Target, a ricin B lectin domain-containing protein from Streptomyces sp. NRRL F-5755 (possibly one domain of it): MTLAFLFRHQKSGLFLGVQGDSKDPSKLTELQGLRPLSGLAAQTWILSSAGAGDVFEAHARNRHSGLYLNVVDYNSEPGAAVEQWNFQDTNRPELAKNFKVWRIEPAGIGSVAVKNRKSGLYLTPRGFNGTEKAVVEQQPLAKEGDPNRDSQLWQLIPVGAGLGDLKAVLGG

Starting nanobody: QVQLQESGGGLVQAGGSLRLSCVASGRISSIVRSVWFRQAPGKERKFVAAIQGSDTFYAESVKGRFTISRDNAKNTVHLQMNSLKPEDTAVYYCHSILRADWQAYWGKGTQVTVSS

Structure prediction before any mutation:
């Protein structure tokens, strides 16, 4: 059993990564070509449960940086960029907590849409663009049949965890 | 067209202070977050401090010594660096995320050298 995934953008075949494969906060996410094994951790997102009794809601933690998938400034507007971030916000602690939660919604055979719990908006390459380095942002879900909907669909591809990683995740 | 320009770097003795400035061409009110990064020779660029609205965030290595602030009247973000140490020697880069396009912009950097 694995808890780590690549997020493959269905329309383009590109993958969710972080600009510059950075370990630092405030770095935006983007579409990237698949990294070789030595760099794959930067495109690997560890999902951990953030809710009970519901469709899967999770935190997505980048394996390379240890930072979480977040919306810049905890902003609810369409087009707000998605980043990696980990700082608490002493003035807005509930926003900081809830904007790091993403709902994984089935959206066809082998595909999911990824919705931010707080904004209700979906993980989307800017401009519905399927090109390398396209910034990933949040947008309303396009209607079924709209060509733009295909740019909001992702395939979660399991990445094997080593035995040591599995023990750490499972607590033993 | 957005441009960020850093200033205020230089040579300073250990224990001294410097104040860095980052001026954005355009309206600073359209800036969602400003960040200082630094890069020592041969090292990766590293996060130093960020300001987002009234909230501030610091790398552990600079907490209590550095203060990030915003001057709304001059559309300028500052980094006050006190109790400087040789390990603070780096090129310091200003980085901002703008509301208009939700893109990250970078300045060209300013050199800070702390002598012992």
């Amino acid at each position: 059993m694995t808890l780590a995934f690549l997020f493959r953008h269905q329309k383009s075949g590109l993958f969710l990564g972080v600009q510059g494969d950075s370990k630092d906060p405030s770095k935006l996410t983007e579409l990237q070509g698949l990294r070789p094994l030595s760099g794959l951790a930067a495109q690997t997102w560890i999902l951990s449960s953030a809710g009970a009794g519901d469709v899967f809601e999770a935190h997505a933690r980048n394996r390379h940086s240890g930072l979480y998938l977040n919306v810049v400034d905890y902003n609810s507007e369409p087009g707000a960029a998605v980043e990696q971030w980990n700082f608490q916000d002493t003035n807005r602690p509930e926003l900081a907590k809830n904007f790091k939660v993403w709902r994984i919604e089935p959206a066809g055979i082998g595909s999911v849409a990824v919705k931010n719990r707080k904004s209700g908006l979906y993980l989307t390459p800017r401009g519905f663009n399927g090109t390398e380095k396209a910034v990933v942002e949040q947008q309303p879900l396009a209607k079924e049949g709209d060509p733009n909907r295909d740019s909001q669909l992702w395939q979660l591809i399991p990445v094997g965890a080593g035995l040591g990683d599995l023990k750490a995740v499972l607590g033993g | 067209q957005v441009q960020l320009q850093e200033s205020g770097g230089g040579l300073v003795q250990a224990g001294g202070s410097l104040r860095l400035s980052c001026v954005a061409s355009g309206r600073i009110s359209s800036i969602v977050r400003s960040v200082w990064f630094r890069q020592a020779p041969g090292k990766e660029r590293k996060f130093v401090a960020a300001i987002q609205g009234s909230d501030t965030f610091y790398a552990e290595s600079v907490k209590g010594r550095f203060t990030i602030s915003r001057d709304n009247a001059k559309n300028t973000v500052h980094l006050q660096m006190n109790s400087l140490k040789p390990e603070d020697t780096a090129v310091y880069y200003c980085h901002s995320i703008l509301r208009a396009d939700w893109q990250a912009y970078w300045g060209k950097g300013t050199q800070v050298t702390v002598s012992s």

The site on the target is mostly loops, with Glu83 and Trp85 contributed by strands. It mixes acidic residues (Asp24, Asp73, Glu77, Asp89), basic ones (Lys27, Arg92, Arg126) and nonpolar surfaces (Val72, Phe87). The nanobody meets it with its three binding loops, CDR1 to CDR3, and part of its framework. Numbering runs sequentially along each chain, without an antibody scheme.

All structures and binding outcomes here come from computation, not experiment. Each trial changes the nanobody and is compared with the reference, the best design so far.

## Trial 1: Position 33

What happens on changing arginine 33 to asparagine, in CDR1?

Prediction: Affinity is expected to fall sharply. Arg33 forms a salt bridge with the target's Glu83, hydrogen-bonds to Ser26 and packs against Ser26 and Trp85. Short, neutral asparagine probably cannot fill those roles, and the variant has no reliable pose.

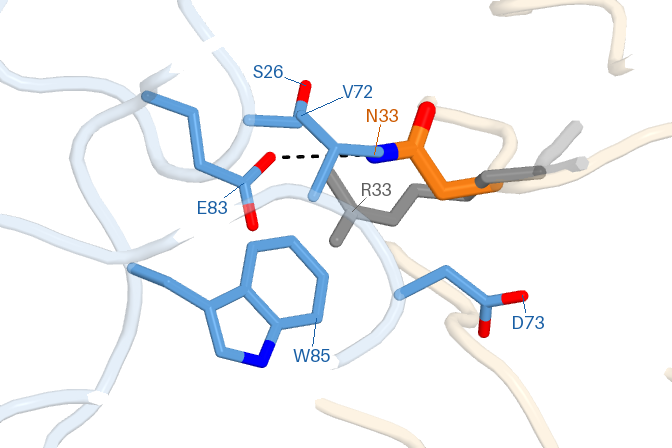
Arginine 33 to asparagine near Ser26, Glu83 and Trp85, with the old side chain gray, the new one orange and target residues blue. These views use one predicted model apiece and draw its polar contacts as dashes; the text counts only contacts that most of the models share.

## Trial 2: Position 102

How does tryptophan 102 to phenylalanine fare in CDR3?

Prediction: The variant is far less likely to bind, by the model. Phenylalanine keeps tryptophan's packing against the target's Val72, Asn75, Gly79 and Ala80 and adds Ala81, but a backbone hydrogen bond to Arg126 disappears. The larger ring may hold the loop in position for that bond.

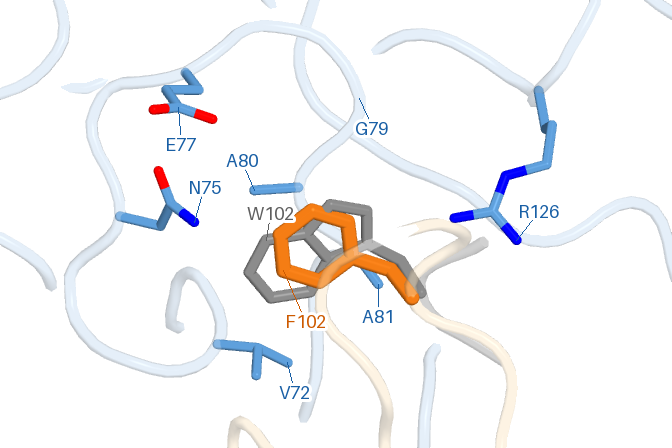
Tryptophan 102 to phenylalanine, with the target's Val72, Asn75 and Arg126.

## Trial 3: Position 52

What about glutamine 52 to arginine, in CDR2?

Prediction: A large loss of affinity is expected. Gln52 packs against and hydrogen-bonds to the target's Asp73. Arginine could complement that charge, yet no dependable pose emerges, perhaps because of its bulk or the target's nearby Arg92.

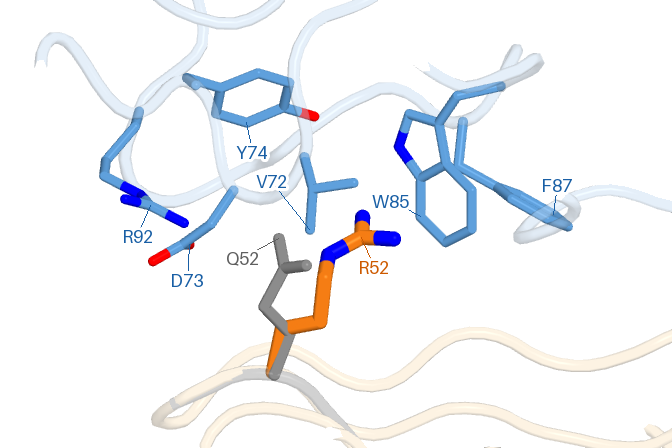
Glutamine 52 to arginine, laid onto the earlier pose near the target's Asp73 and Arg92.

## Trial 4: Position 52

And glutamine 52 to aspartate?

Prediction: Binding becomes much less likely, by the model. The pose is again uncertain. Aspartate would put a negative charge where glutamine bonds to the target's Asp73, so repulsion is a plausible cause.

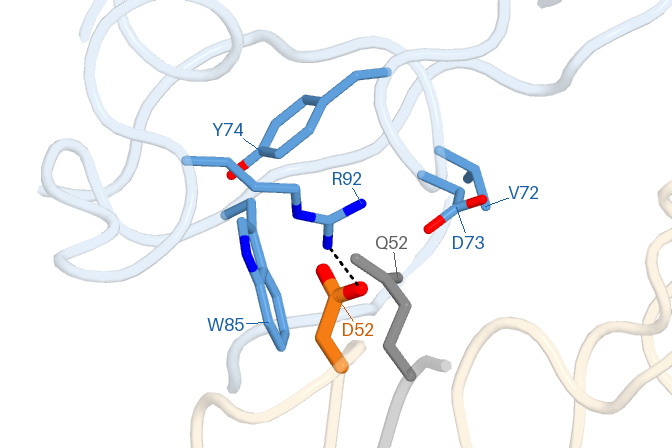
Glutamine 52 to aspartate beside the target's Asp73 and Arg92.

## Trial 5: Position 103

What follows from glutamine 103 to arginine, in CDR3?

Prediction: This change is expected to enhance affinity, and it becomes the reference. Gln103 only grazes the target's Leu28 and Arg126. Arginine brings a like charge close to Arg126, and the nanobody's Asp101 loses its backbone hydrogen bond to that residue. These contacts do not explain the gain.

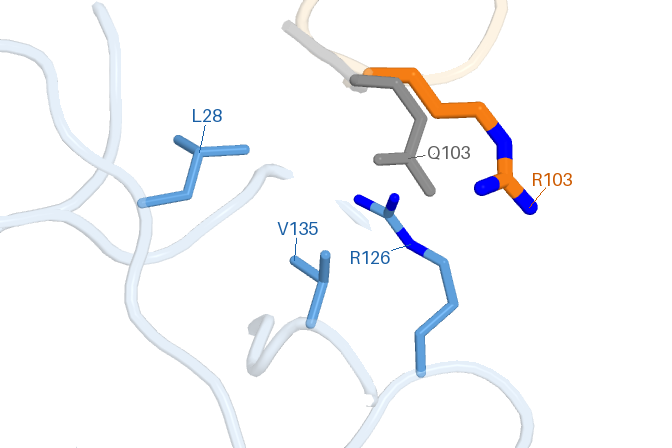
Glutamine 103 to arginine near the target's Leu28 and Arg126.

## Trial 6: Position 57

What does phenylalanine 57 to leucine do in CDR2?

Prediction: It is expected to reduce affinity greatly. Phe57 rests on the target's Trp85. Leucine still touches Trp85 and adds Pro25 and Asn86, but the nanobody's Arg33 loses its Trp85 packing and Phe37 leaves the target's Asp24. Although other contacts form, the flat aromatic ring seems to seat this surface better.

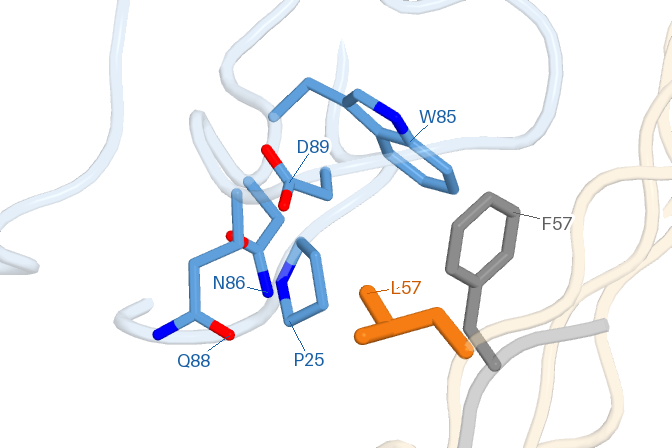
Phenylalanine 57 to leucine among the target's Pro25, Trp85 and Asn86.

## Trial 7: Position 97

How does isoleucine 97 to leucine compare, in CDR3?

Prediction: By the model, binding is far less likely. Ile97 packs against the target's Val72, while the leucine variant cannot be placed reliably. The two residues share size and hydrophobicity, so isoleucine's branch next to the backbone may be what fits.

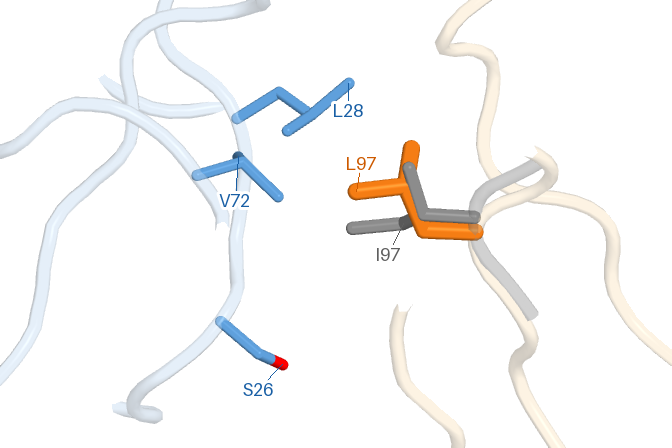
Isoleucine 97 to leucine near the target's Ser26, Leu28 and Val72.

## Trial 8: Position 55

What comes of aspartate 55 to leucine, in CDR2?

Prediction: Expected affinity drops steeply. Asp55 hydrogen-bonds to the target's Thr90 and the backbone of Asn91, whereas leucine merely packs against Asp89. The nanobody's Ser54 also loses its bond to Asn91, though Asp101 regains its bond to the target's Arg126. This polar loop apparently needs a hydrogen-bonding partner.

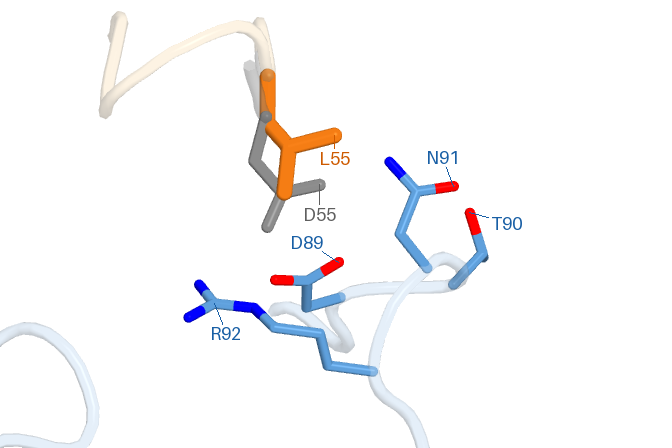
Aspartate 55 to leucine beside the target's Asp89, Thr90 and Asn91.

## Trial 9: Position 52

What is the effect of glutamine 52 to serine?

Prediction: The variant is more likely to bind, by the model, and becomes the reference, carrying Arg103 with it. In the previous reference, Gln52 only packs against the target's Asp73. Serine hydrogen-bonds to Asp73, and its backbone bonds to Arg92. Other contacts shift: the nanobody's Arg45 gains a salt bridge with the target's Asp24, while Phe47 loses a backbone bond to it. A small, neutral hydroxyl may let CDR2 settle closer, which fits the results with arginine and aspartate.

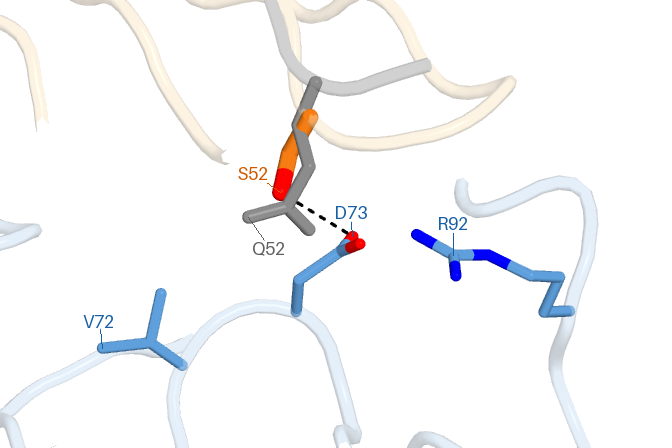
Glutamine 52 to serine, with the target's Val72, Asp73 and Arg92.

## Trial 10: Position 57

Where does phenylalanine 57 to valine lead?

Prediction: Affinity is expected to decline. Phe57 now spans the target's Trp85, Phe87, Asp89 and Thr90, but valine reaches only Trp85. Amid other shifts, the nanobody's Arg45 loses its salt bridge. As with leucine, an aliphatic group seems a poor substitute for the ring.

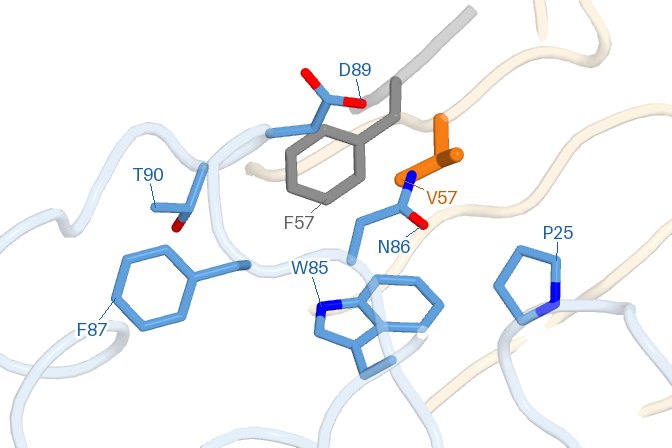
Phenylalanine 57 to valine near the target's Trp85, Phe87, Asp89 and Thr90.

## Trial 11: Position 33

How does arginine 33 to tyrosine turn out?

Prediction: The model makes binding much less likely, and finds no convincing pose. Tyrosine might mimic arginine's packing against the target's Val72 and Trp85 but, like asparagine, cannot form the salt bridge with Glu83.

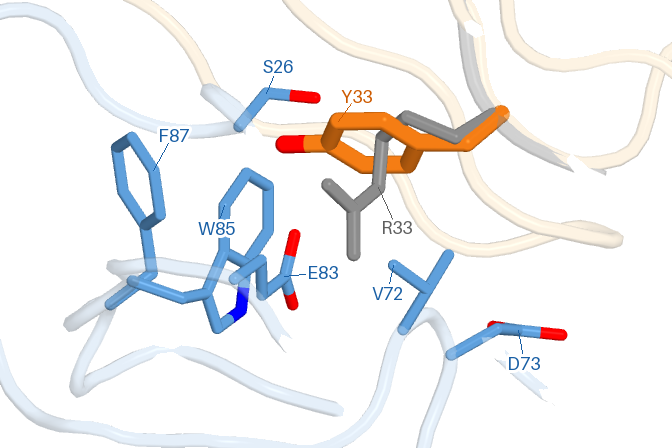
Arginine 33 to tyrosine, laid onto the earlier pose near the target's Glu83 and Trp85.

## Trial 12: Position 33

And arginine 33 to lysine?

Prediction: This is expected to reduce affinity, though less severely. Lysine keeps the salt bridge to the target's Glu83 and the packing against Val72 and Trp85, but loses the hydrogen bond to Ser26. Positive charge seems to do much of the work, with arginine's broader tip supplying the extra bond.

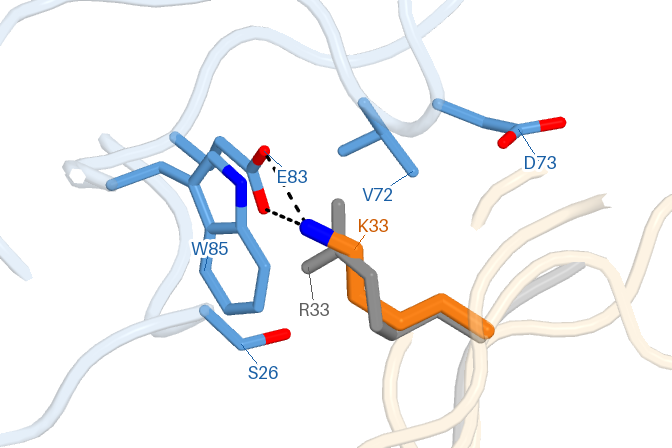
Arginine 33 to lysine, with the target's Ser26, Glu83 and Trp85.

## Trial 13: Position 97

What does isoleucine 97 to leucine do now that Ser52 is present?

Prediction: Again, a large fall in affinity is expected. Isoleucine still contacts the target's Val72, and leucine still gives no trustworthy pose. The apparent preference for shape holds in both backgrounds.

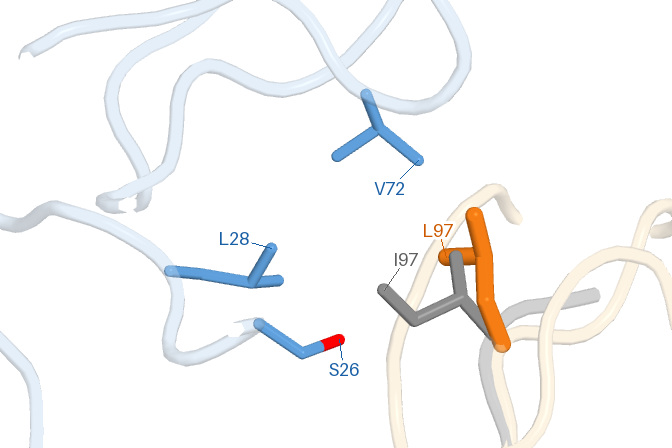
Isoleucine 97 to leucine, laid onto the earlier pose near the target's Val72.

## Trial 14: Position 53

What happens with glycine 53 to tyrosine, in CDR2?

Prediction: The variant is much less likely to bind, by the model. Gly53 hydrogen-bonds through its backbone to the target's Asp73. A bulky ring may obstruct that approach or distort the turn, and the pose becomes uncertain.

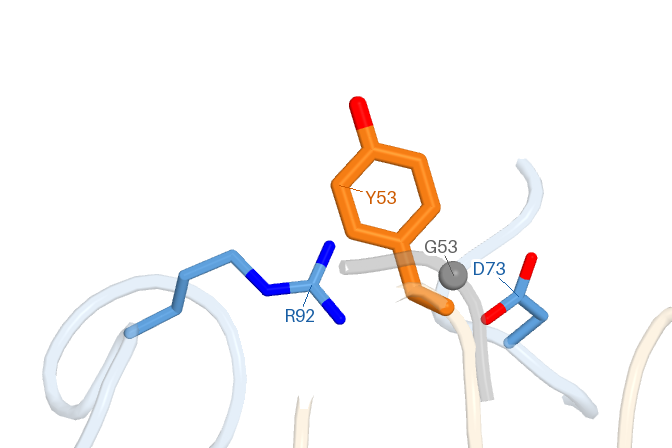
Glycine 53 to tyrosine beside the target's Asp73 and Arg92.

## Trial 15: Position 50

How about alanine 50 to threonine, in CDR2?

Prediction: Affinity is expected to suffer greatly. Ala50 just brushes the target's Trp85, and the threonine variant has no dependable placement. That light contact may mark a space too tight for a branched side chain.

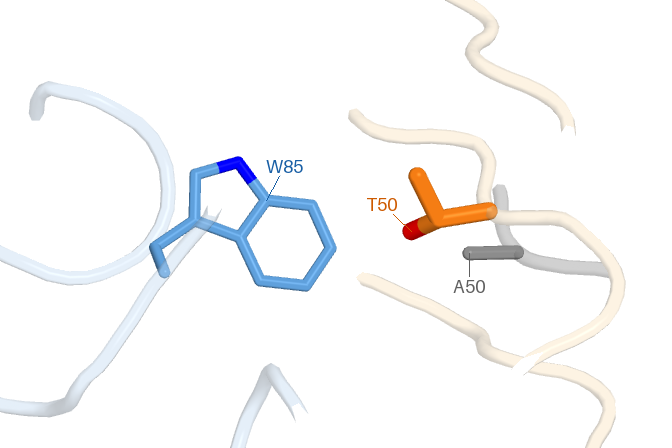
Alanine 50 to threonine facing the target's Trp85.

## Trial 16: Position 102

What results from tryptophan 102 to leucine?

Prediction: Binding is far less likely, by the model, and the pose is unresolved. Trp102 covers the target's Val72, Asn75 and Gly79 to Ala81, while its backbone bonds to Arg126. Together with the phenylalanine result, this suggests that hydrophobicity alone cannot replace tryptophan's broad ring.

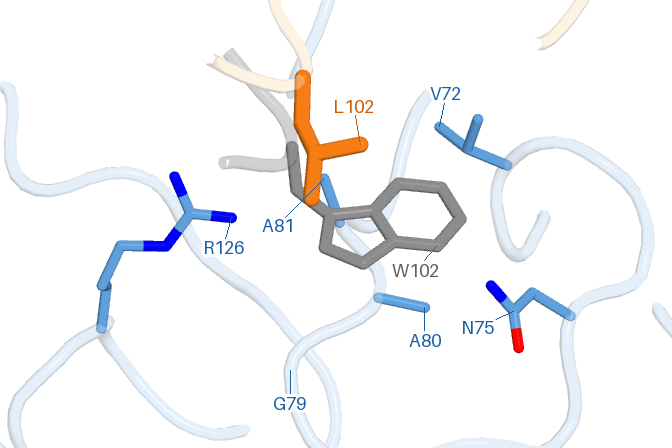
Tryptophan 102 to leucine near the target's Val72, Ala80 and Arg126.

## Trial 17: Position 50

What does alanine 50 to tyrosine bring?

Prediction: A steep loss of affinity is expected. A ring could in principle extend alanine's light contact with the target's Trp85, but no reliable pose appears. As with threonine, crowding is a likely explanation.

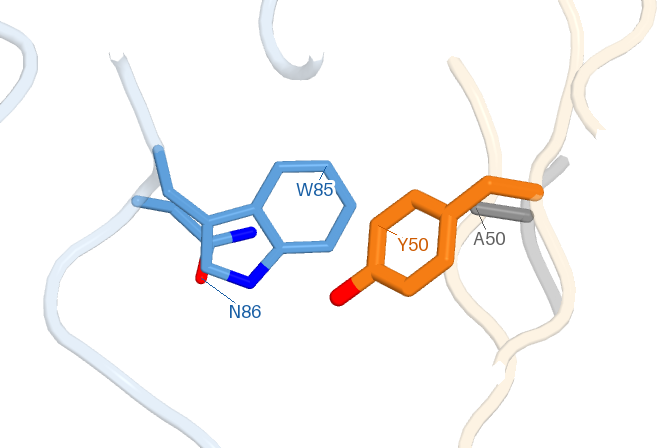
Alanine 50 to tyrosine near the target's Trp85 and Asn86.

## What this target wants

The best design combines glutamine 103 to arginine with glutamine 52 to serine. By the model, it is far more likely to bind than the starting nanobody, and its interface is predicted with confidence.

Final nanobody: QVQLQESGGGLVQAGGSLRLSCVASGRISSIVRSVWFRQAPGKERKFVAAISGSDTFYAESVKGRFTISRDNAKNTVHLQMNSLKPEDTAVYYCHSILRADWRAYWGKGTQVTVSS

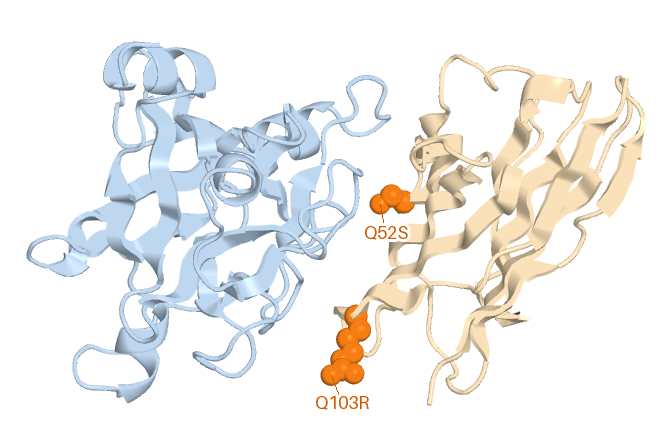
The final complex, with the target pale blue, the nanobody pale orange and the changed side chains as orange spheres.

The predictions favor arginine at nanobody position 33, where it pairs with the target's Glu83 and bonds to Ser26. They favor specific hydrophobic shapes: phenylalanine at 57 over the target's Trp85 and Phe87, isoleucine at 97 against Val72, and tryptophan at 102 across Val72 to Ala81.

In CDR2, they favor compact residues and hydrogen bonds: alanine at 50, serine at 52 and glycine at 53, the latter two engaging the target's Asp73, and aspartate at 55 facing Thr90, Asn91 and Arg92. Arginine at 103 is preferred to glutamine for reasons the contacts leave open.

The predictions argue against added bulk at 50 or 53, charge at 52, a neutral residue at 33 and a nonpolar one at 55. Even conservative swaps at 57, 97 and 102 are expected to cost affinity.